The target is a bacterial protein region containing a DNA polymerase beta domain.

Target sequence: MVKKIDSRVKNTIMEYISKLKKEINVIDVYLFGSYAKGNYHNDSDIDIAVISDQFKGDCIEDRLLLMRLRRDIDLRIEPHPFRPEDFTDEDPFVKEIKEYGIRIPF

The starting design is a 76-residue minibinder: SLVAKYEAKVEAMKAILREMNVPDMAALRGIAATGSKKDKKLAKKLLPQMKVLFAQVLAVEDKRNHQEAKNRGEIQ

Computed backbone of the complex, before any changes:
Amino acid sequence: MVKKIDSRVKNTIMEYISKLKKEINVIDVYLFGSYAKGNYHNDSDIDIAVISDQFKGDCIEDRLLLMRLRRDIDLRIEPHPFRPEDFTDEDPFVKEIKEYGIRIPF
Amino acid sequence: SLVAKYEAKVEAMKAILREMNVPDMAALRGIAATGSKKDKKLAKKLLPQMKVLFAQVLAVEDKRNHQEAKNRGEIQ
């Protein structure tokens, strides 16, 4: 099934990934939530899962880093950090991201 | 002080995770989706509070960075 992303949203995501790569090793990125499903409105969060082996498991600090990096790009971005070992189908939230989300090549 | 305000908000976020006996935000969201009726209701109440706390921590951080720039003479 081919999933489509509005080109402006995709450009924002690519700009964010470029900024992330300057700070951490980005392994994978998934768009999920309303923007991946196509049922978003102007105030909807752009939910982005970021997988990196450099996250240390303090989810507050990892998330704060990701939120700092969206400031100059798009405040709608809602980042969700994951270590690779935590990004597995055993987590129902991760399973939903993998099933209904869109993996973003970069 | 701005340092104390930052630390208090980070601690408030950690206290929420401890209250739910979860290690991170992903686990808290999992409870909101698949937990018991009581736990789902509580997690759905706490998740918006976490979002507010993250925004507040960043606001405190911005004030601190601005004050530090003033102290170094980089801005007025």
């Amino acid at each position: 099934m081919v999933k489509k992303i509005d080109s402006r949203v995709k450009n924002t995501i690519m700009e964010y990934i470029s900024k992330l790569k300057k700070e951490i090793n980005v392994i994978d990125v998934y768009l999920f939530g309303s923007y991946a499903k196509g049922n978003y409105h102007n105030d909807s969060d752009i939910d982005i899962a970021v997988i990196s082996d450099q996250f240390k498991g303090d989810c507050i600090e990892d998330r704060l880093l990701l939120m700092r990096l969206r400031r100059d790009i798009d405040l709608r971005i809602e980042p969700h950090p994951f270590r690779p070992e935590d990004f597995t189908d055993e987590d129902p939230f991760v399973k939903e991201i993998k099933e209904y989300g869109i993996r973003i090549p970069f | 002080s701005l340092v104390a305000k930052y630390e208090a908000k980070v601690e408030a976020m950690k206290a929420i995770l401890r209250e739910m006996n979860v290690p991170d935000m992903a686990a808290l969201r999992g409870i909101a989706a698949t937990g018991s009726k009581k736990d789902k209701k509580l997690a759905k109440k706490l998740l918006p509070q976490m979002k507010v706390l993250f925004a507040q921590v960043l606001a405190v951080e911005d004030k601190r960075n601005h004050q530090e720039a003033k102290n170094r003479g980089e801005i007025q």

The site centres on a target helix, where nonpolar I60, L64 and M67 lie beside positively charged R68 and R71. It extends to the target's P92 and F93 and to D45 in a loop. Two binder helices face this surface.

All structures and effects on binding described here come from computation, not experiment. Each variant is compared with the baseline, the best design up to that point.

## Variant 1: L58E

Binder L58, in helix 2, rests against target L64, M67 and R71 and makes a backbone hydrogen bond to R71. Does L58E impair binding?

Prediction: Yes, binding is impaired. No reliable bound arrangement emerges. A charged carboxylate probably suits the nonpolar surface of L64 and M67 poorly, even with an arginine nearby. The baseline keeps leucine.

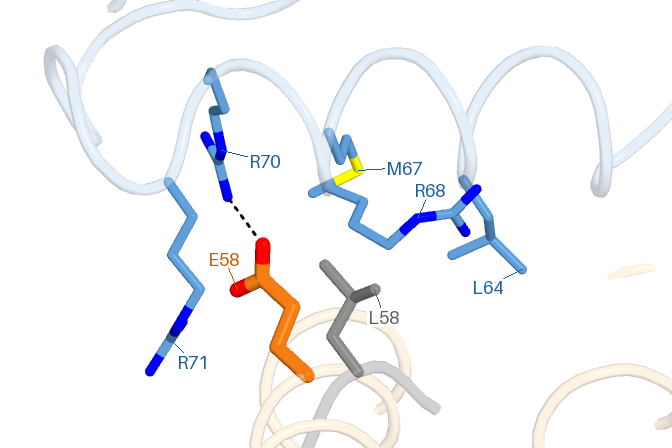
L58E beside target L64, M67, R68 and R71, with the old side chain gray, the new one orange and target residues blue. These views use one predicted model apiece and draw its polar contacts as dashes; a bond that most other predictions lack is treated as absent in the text.

## Variant 2: L17I and L58A

Binder L17, in helix 1, only grazes target C59 and I60, while L58 covers target L64, M67 and R71. Do L17I and L58A together reduce binding?

Prediction: Yes, they reduce it greatly, and both are dropped. The binder cannot be placed with confidence. Alanine may be too short to cover leucine's patch, but the effects of the two replacements cannot be separated.

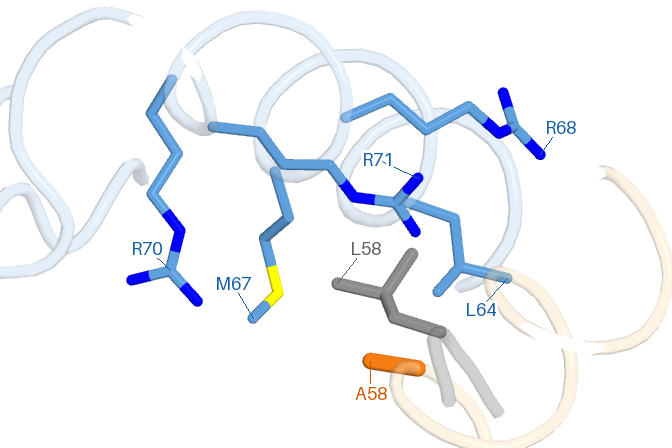
L58A laid onto the earlier pose, near target L64, M67, R68 and R71.

## Variant 3: E61Q

The binder's E61, in helix 2, lies against target R68 and forms salt bridges with R68 and R71. Does E61Q hurt or help binding?

Prediction: It hurts badly, leaving the binder's position uncertain. Glutamine is about the size of glutamate but neutral, which suggests that the negative charge is what matters beside these arginines. Glutamate stays.

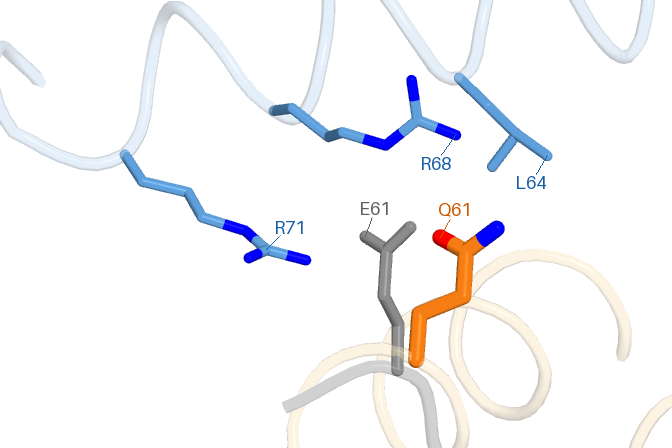
E61Q overlaid on the earlier pose, with target L64, R68 and R71.

## Variant 4: L58W

Binder L58 still sits on target L64, M67 and R71. What does L58W do to the strength of the complex?

Prediction: It weakens it greatly and is set aside. There is no trustworthy structure to inspect, but the rigid indole may be too bulky. Together, the variants at this position suggest a preference for a medium-sized nonpolar side chain.

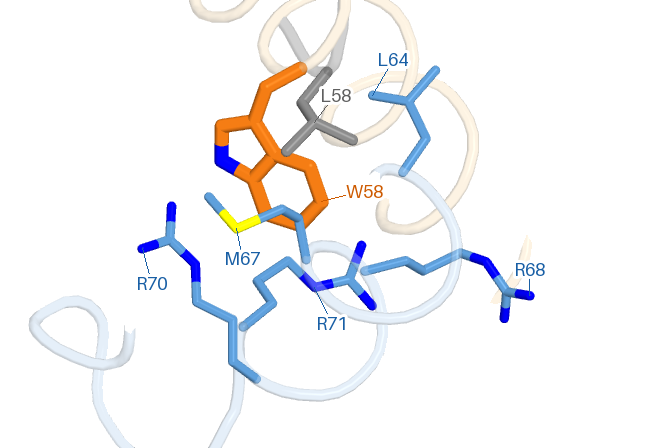
L58W among target L64, M67, R68 and R71.

## Variant 5: K14M

Binder K14, in helix 1, leans on target I60. Is K14M expected to enhance or reduce affinity?

Prediction: It is expected to reduce it sharply, and no convincing complex forms. Methionine could offer similar nonpolar contact, so the lost charge is the likelier cause, given the target's acidic D58 and E61 nearby. Lysine is retained.

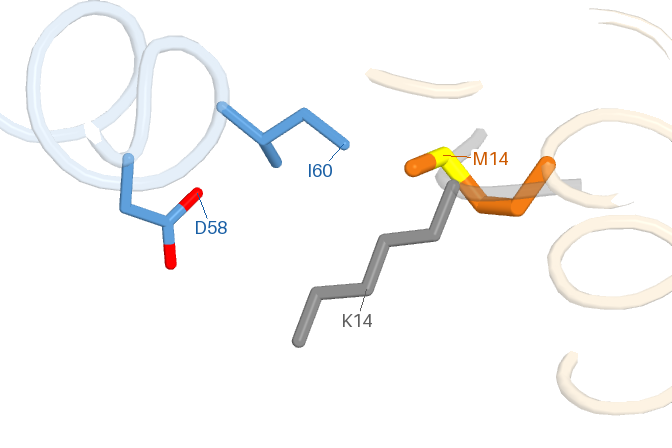
K14M placed on the earlier pose, beside target D58 and I60.

## Variant 6: I16K

Binder I16, in helix 1, has no consistent contact with the target. Does I16K impair binding?

Prediction: No, it improves binding, and this variant becomes the baseline. K16 makes no lasting contact either, but its neighbours change partners. Binder K14 gains a salt bridge to target E61, while binder R18 pairs with target D58 and lies against I60. Binder M13 and K14 leave I60, and binder E61 loses its packing against target R68. The benefit appears indirect, perhaps through how helix 1 settles.

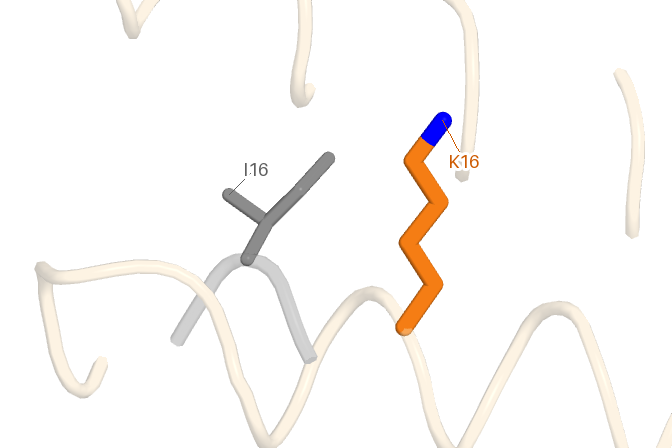
I16K with the old binder laid onto the new pose and no target residue close enough to draw.

## Variant 7: R18K and E61W

Binder R18 now forms salt bridges with target D58 and E61 and touches I60. The binder's own E61 pairs with target R68. Do R18K and E61W reduce binding?

Prediction: Yes, severely, and neither is kept. The bound geometry is unresolved. Lysine preserves a charge whereas tryptophan removes one, so E61W is a plausible cause in light of E61Q, though R18K may also contribute.

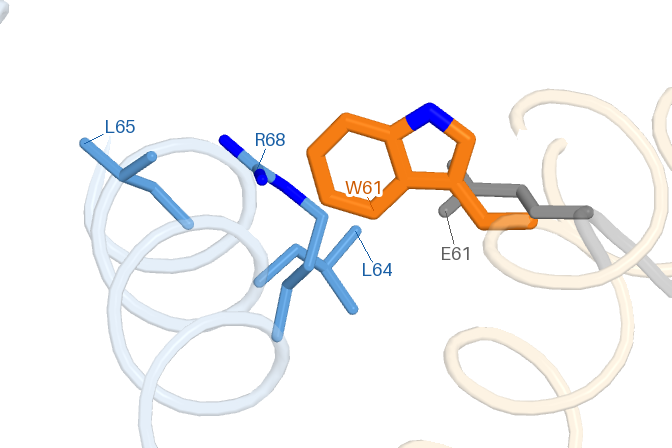
E61W next to target L64, L65 and R68.

## Variant 8: R29L

In the baseline, binder R29 in helix 1 forms a salt bridge with target D47 and lies along H80 and F93. Does R29L hurt or help binding?

Prediction: It hurts greatly, with no dependable placement of the binder. Leucine probably lacks both the reach and the charge for this partly acidic surface. Arginine remains.

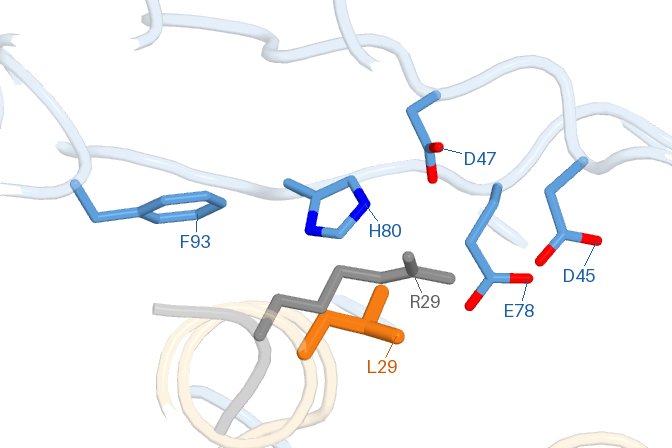
R29L superimposed on the earlier pose, with target D45, D47, E78, H80 and F93.

## Variant 9: M13L and L47K

Neither binder M13, in helix 1, nor L47, in helix 2, holds a steady contact with the target at this stage. What do M13L and L47K do to the strength of the complex?

Prediction: They strengthen it greatly, and both enter the baseline. L13 has no regular target partner, K47 just brushes target D45, and binder L58 loses a contact with target R68. Attraction between lysine and aspartate may help, but these small changes hardly explain the gain, and neither replacement can be credited alone.

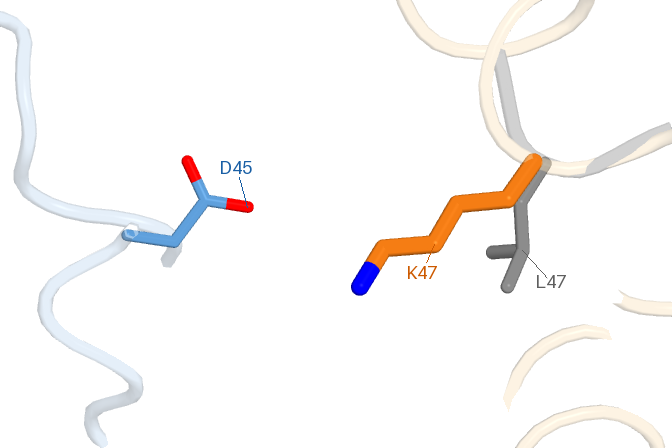
L47K near target D45.

## Variant 10: P48G

Binder P48, in helix 2, makes no sustained target contact. Is P48G expected to enhance or reduce affinity?

Prediction: It is expected to do neither. Glycine also makes no steady contact, and its extra backbone flexibility seems to be tolerated. The baseline keeps proline.

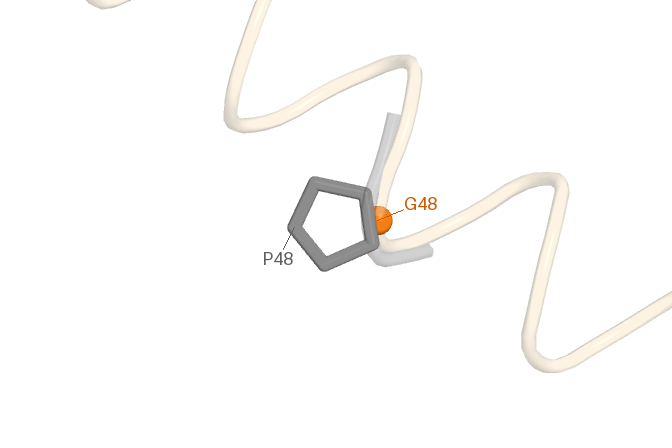
P48G, with no target residue near enough to show.

## Variant 11: V57R

Binder V57, in helix 2, nestles against target L64. Does V57R impair binding?

Prediction: Yes, binding is heavily impaired, and the complex cannot be modelled reliably. A long, charged side chain is probably a poor match for nonpolar L64, especially on a target helix already rich in arginine. Valine stays.

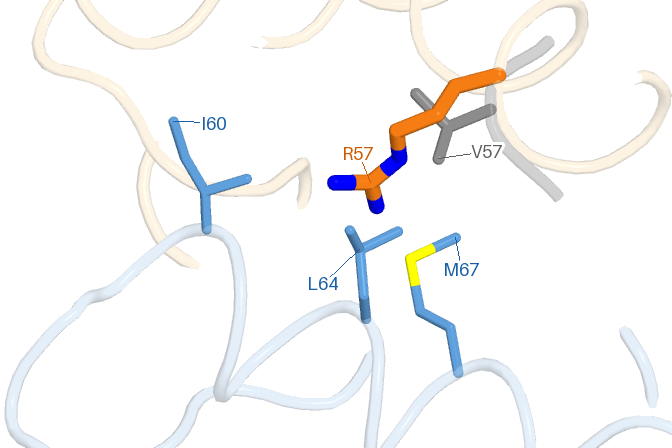
V57R laid onto the earlier pose, facing target I60, L64 and M67.

## Variant 12: M20L

Binder M20, in helix 1, has no regular partner on the target. Does M20L reduce binding?

Prediction: No, it increases it substantially and is carried forward. L20 itself makes no steady contact. However, binder N21 now meets target I60, and binder M25 and L28 take over from R29 against target F93. Leucine may adjust the binder's internal packing so that helix 1 presents nonpolar side chains to that aromatic ring.

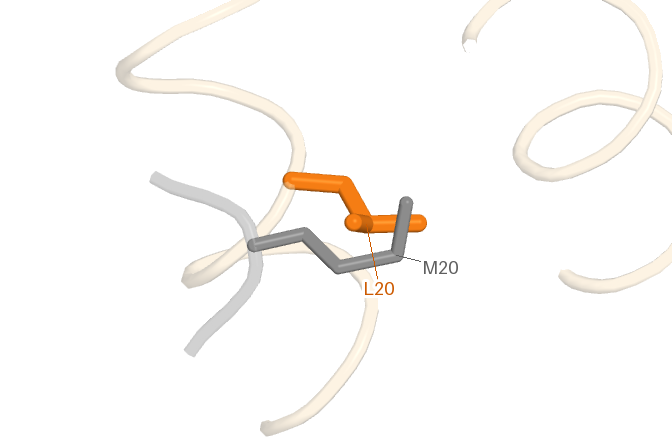
M20L, with no target residue within drawing range.

## Variant 13: K51L

Binder K51, in helix 2, forms a salt bridge with target D45. Does K51L hurt or help binding?

Prediction: It hurts badly and is discarded. L51 only skims target E78, and the binder shifts. Binder N21 leaves target I60, while R29 replaces M25 and L28 on target F93. The salt bridge probably helps hold the whole binder in position.

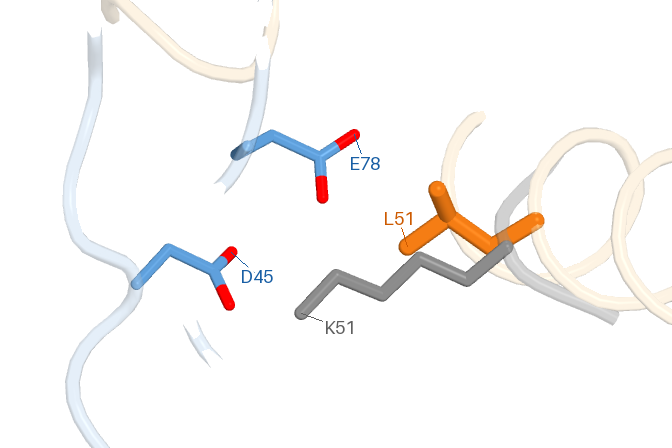
K51L with target D45 and E78.

## Variant 14: N21R and E61Q

Binder N21, in helix 1, touches target I60, and binder E61 pairs with target R68. What do N21R and E61Q do to the strength of the complex?

Prediction: They weaken it greatly, so the baseline stands. R21 finds no stable partner, and Q61 makes a hydrogen bond to R68 in place of the salt bridge. Binder L58 gains contact with R68, but K14 loses its packing on target E61 and L64, and R18 its bridge to target E61. The earlier E61Q result implicates the lost charge, leaving the share of N21R unknown.

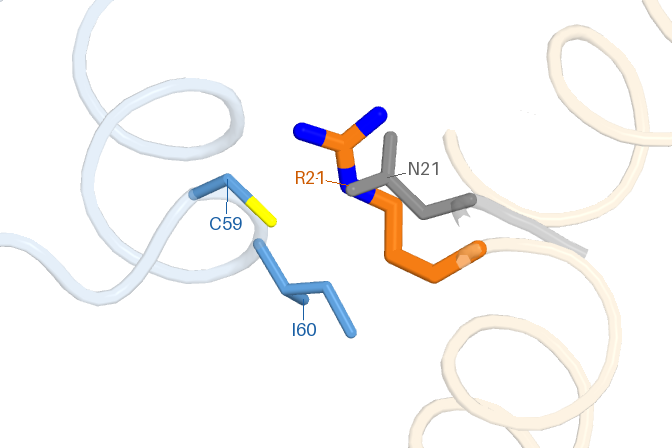
N21R beside target C59 and I60.

## Variant 15: P48A

Binder P48 still has no steady target contact. Is P48A expected to enhance or reduce affinity?

Prediction: It is expected to reduce it strongly, and proline is kept. A48 gains no partner. Binder M25 and L28 leave target F93, and binder R29 trades target P92 for F93. The effect seems indirect, and local contacts do not explain why alanine is costly when glycine was tolerated on an earlier baseline.

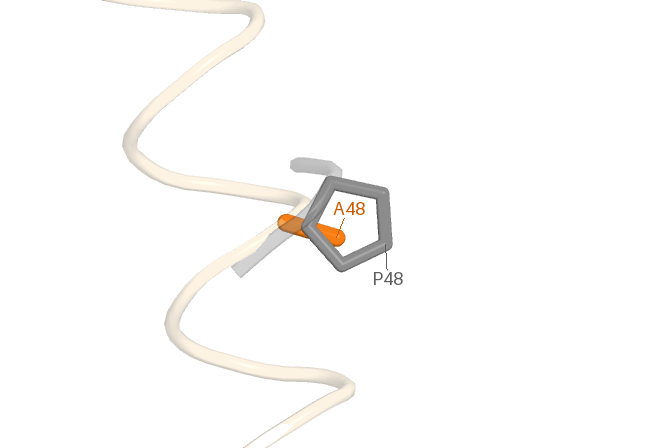
P48A, with no target residue close enough to appear.

## Variant 16: R29H

Binder R29 now lies against target D91 and P92, forming a salt bridge with D91. Does R29H impair binding?

Prediction: Yes, severely, and it is not adopted. H29 contacts target F32, H80 and F93 and hydrogen-bonds to D47. Binder D24 and M25 pick up target C59 and R63, while binder K14, N21 and M25 lose target L64, I60 and F93, respectively. As with R29L, a shorter, largely neutral side chain seems unable to stand in for arginine, despite the new contacts.

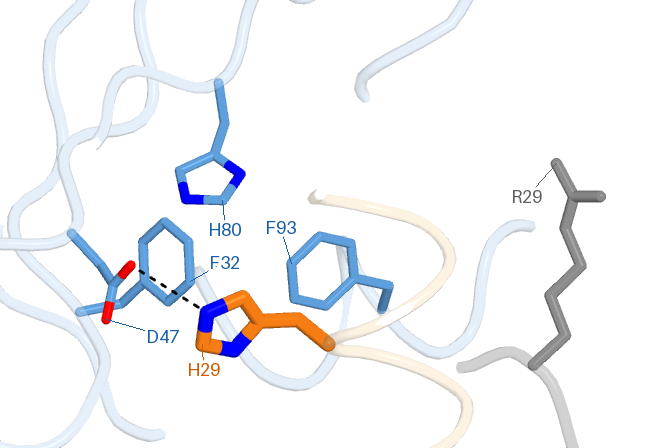
R29H with the old binder laid onto the new pose, among target F32, D47, H80 and F93.

## Variant 17: A32W

Binder A32, in helix 1, fits against target P92 and E96. Does A32W reduce binding?

Prediction: Yes, by a large margin, so alanine stays. W32 keeps contact with E96 but not P92. Binder M25, R29 and A33 also lose their packing against target F93, D91 and P92, respectively. The large ring probably props apart surfaces that alanine lets meet.

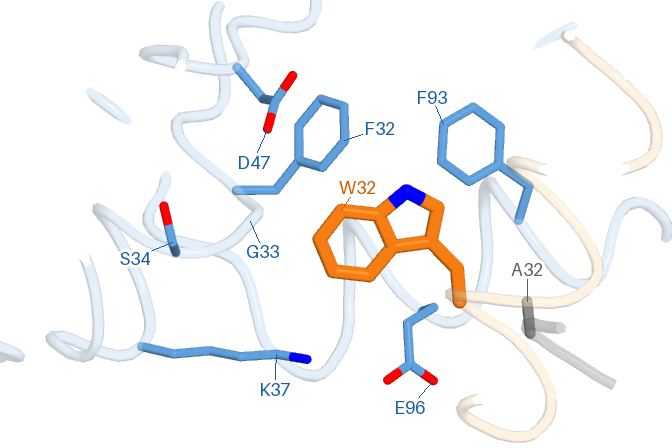
A32W near target F32, K37, D47, F93 and E96.

## The resulting design

The best design is variant 12, which carries M13L, I16K, M20L and L47K. It is predicted to bind far better than the starting design, and its interface is modelled with confidence.

Final sequence: SLVAKYEAKVEALKAKLRELNVPDMAALRGIAATGSKKDKKLAKKLKPQMKVLFAQVLAVEDKRNHQEAKNRGEIQ

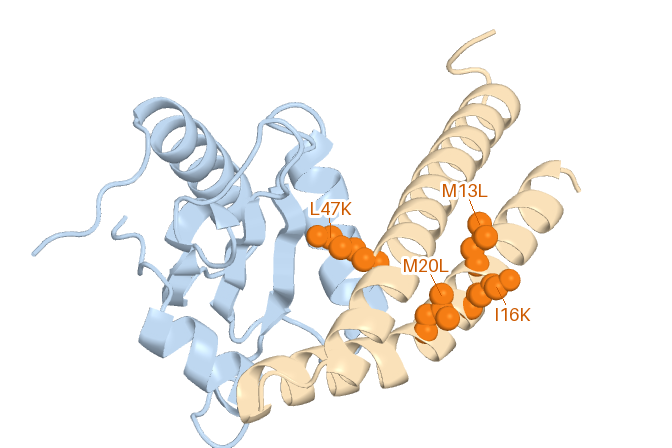
The whole final complex, with the target pale blue, the binder pale orange and side chains that differ from the start as orange spheres.

## What this target wants

The predictions favor a nonpolar centre bordered by complementary charges. Binder L17, N21, F54, V57 and L58 cover the target's I60, L64 and M67, with modestly sized nonpolar side chains preferred at 57 and 58. Binder M25 and L28 cover target F93, while small A32 and A33 sit close against target P92.

Around these patches, the modelled interface uses positive binder residues opposite acidic ones: K14 and R18 at the target's D58 and E61 patch, R29 at target D91, and K47 and K51 at target D45. Negative binder E61 and D62 answer target R68 and R71.

The predictions argue against removing the charge at binder positions 14, 29, 51 or 61, adding charge at 57 or 58, and placing tryptophan at 32 or 58. They favor preserving established contacts and exploring beside them, since every retained replacement falls where the old residue had no steady target contact. Even there, P48A shows that a small change can carry a large predicted cost.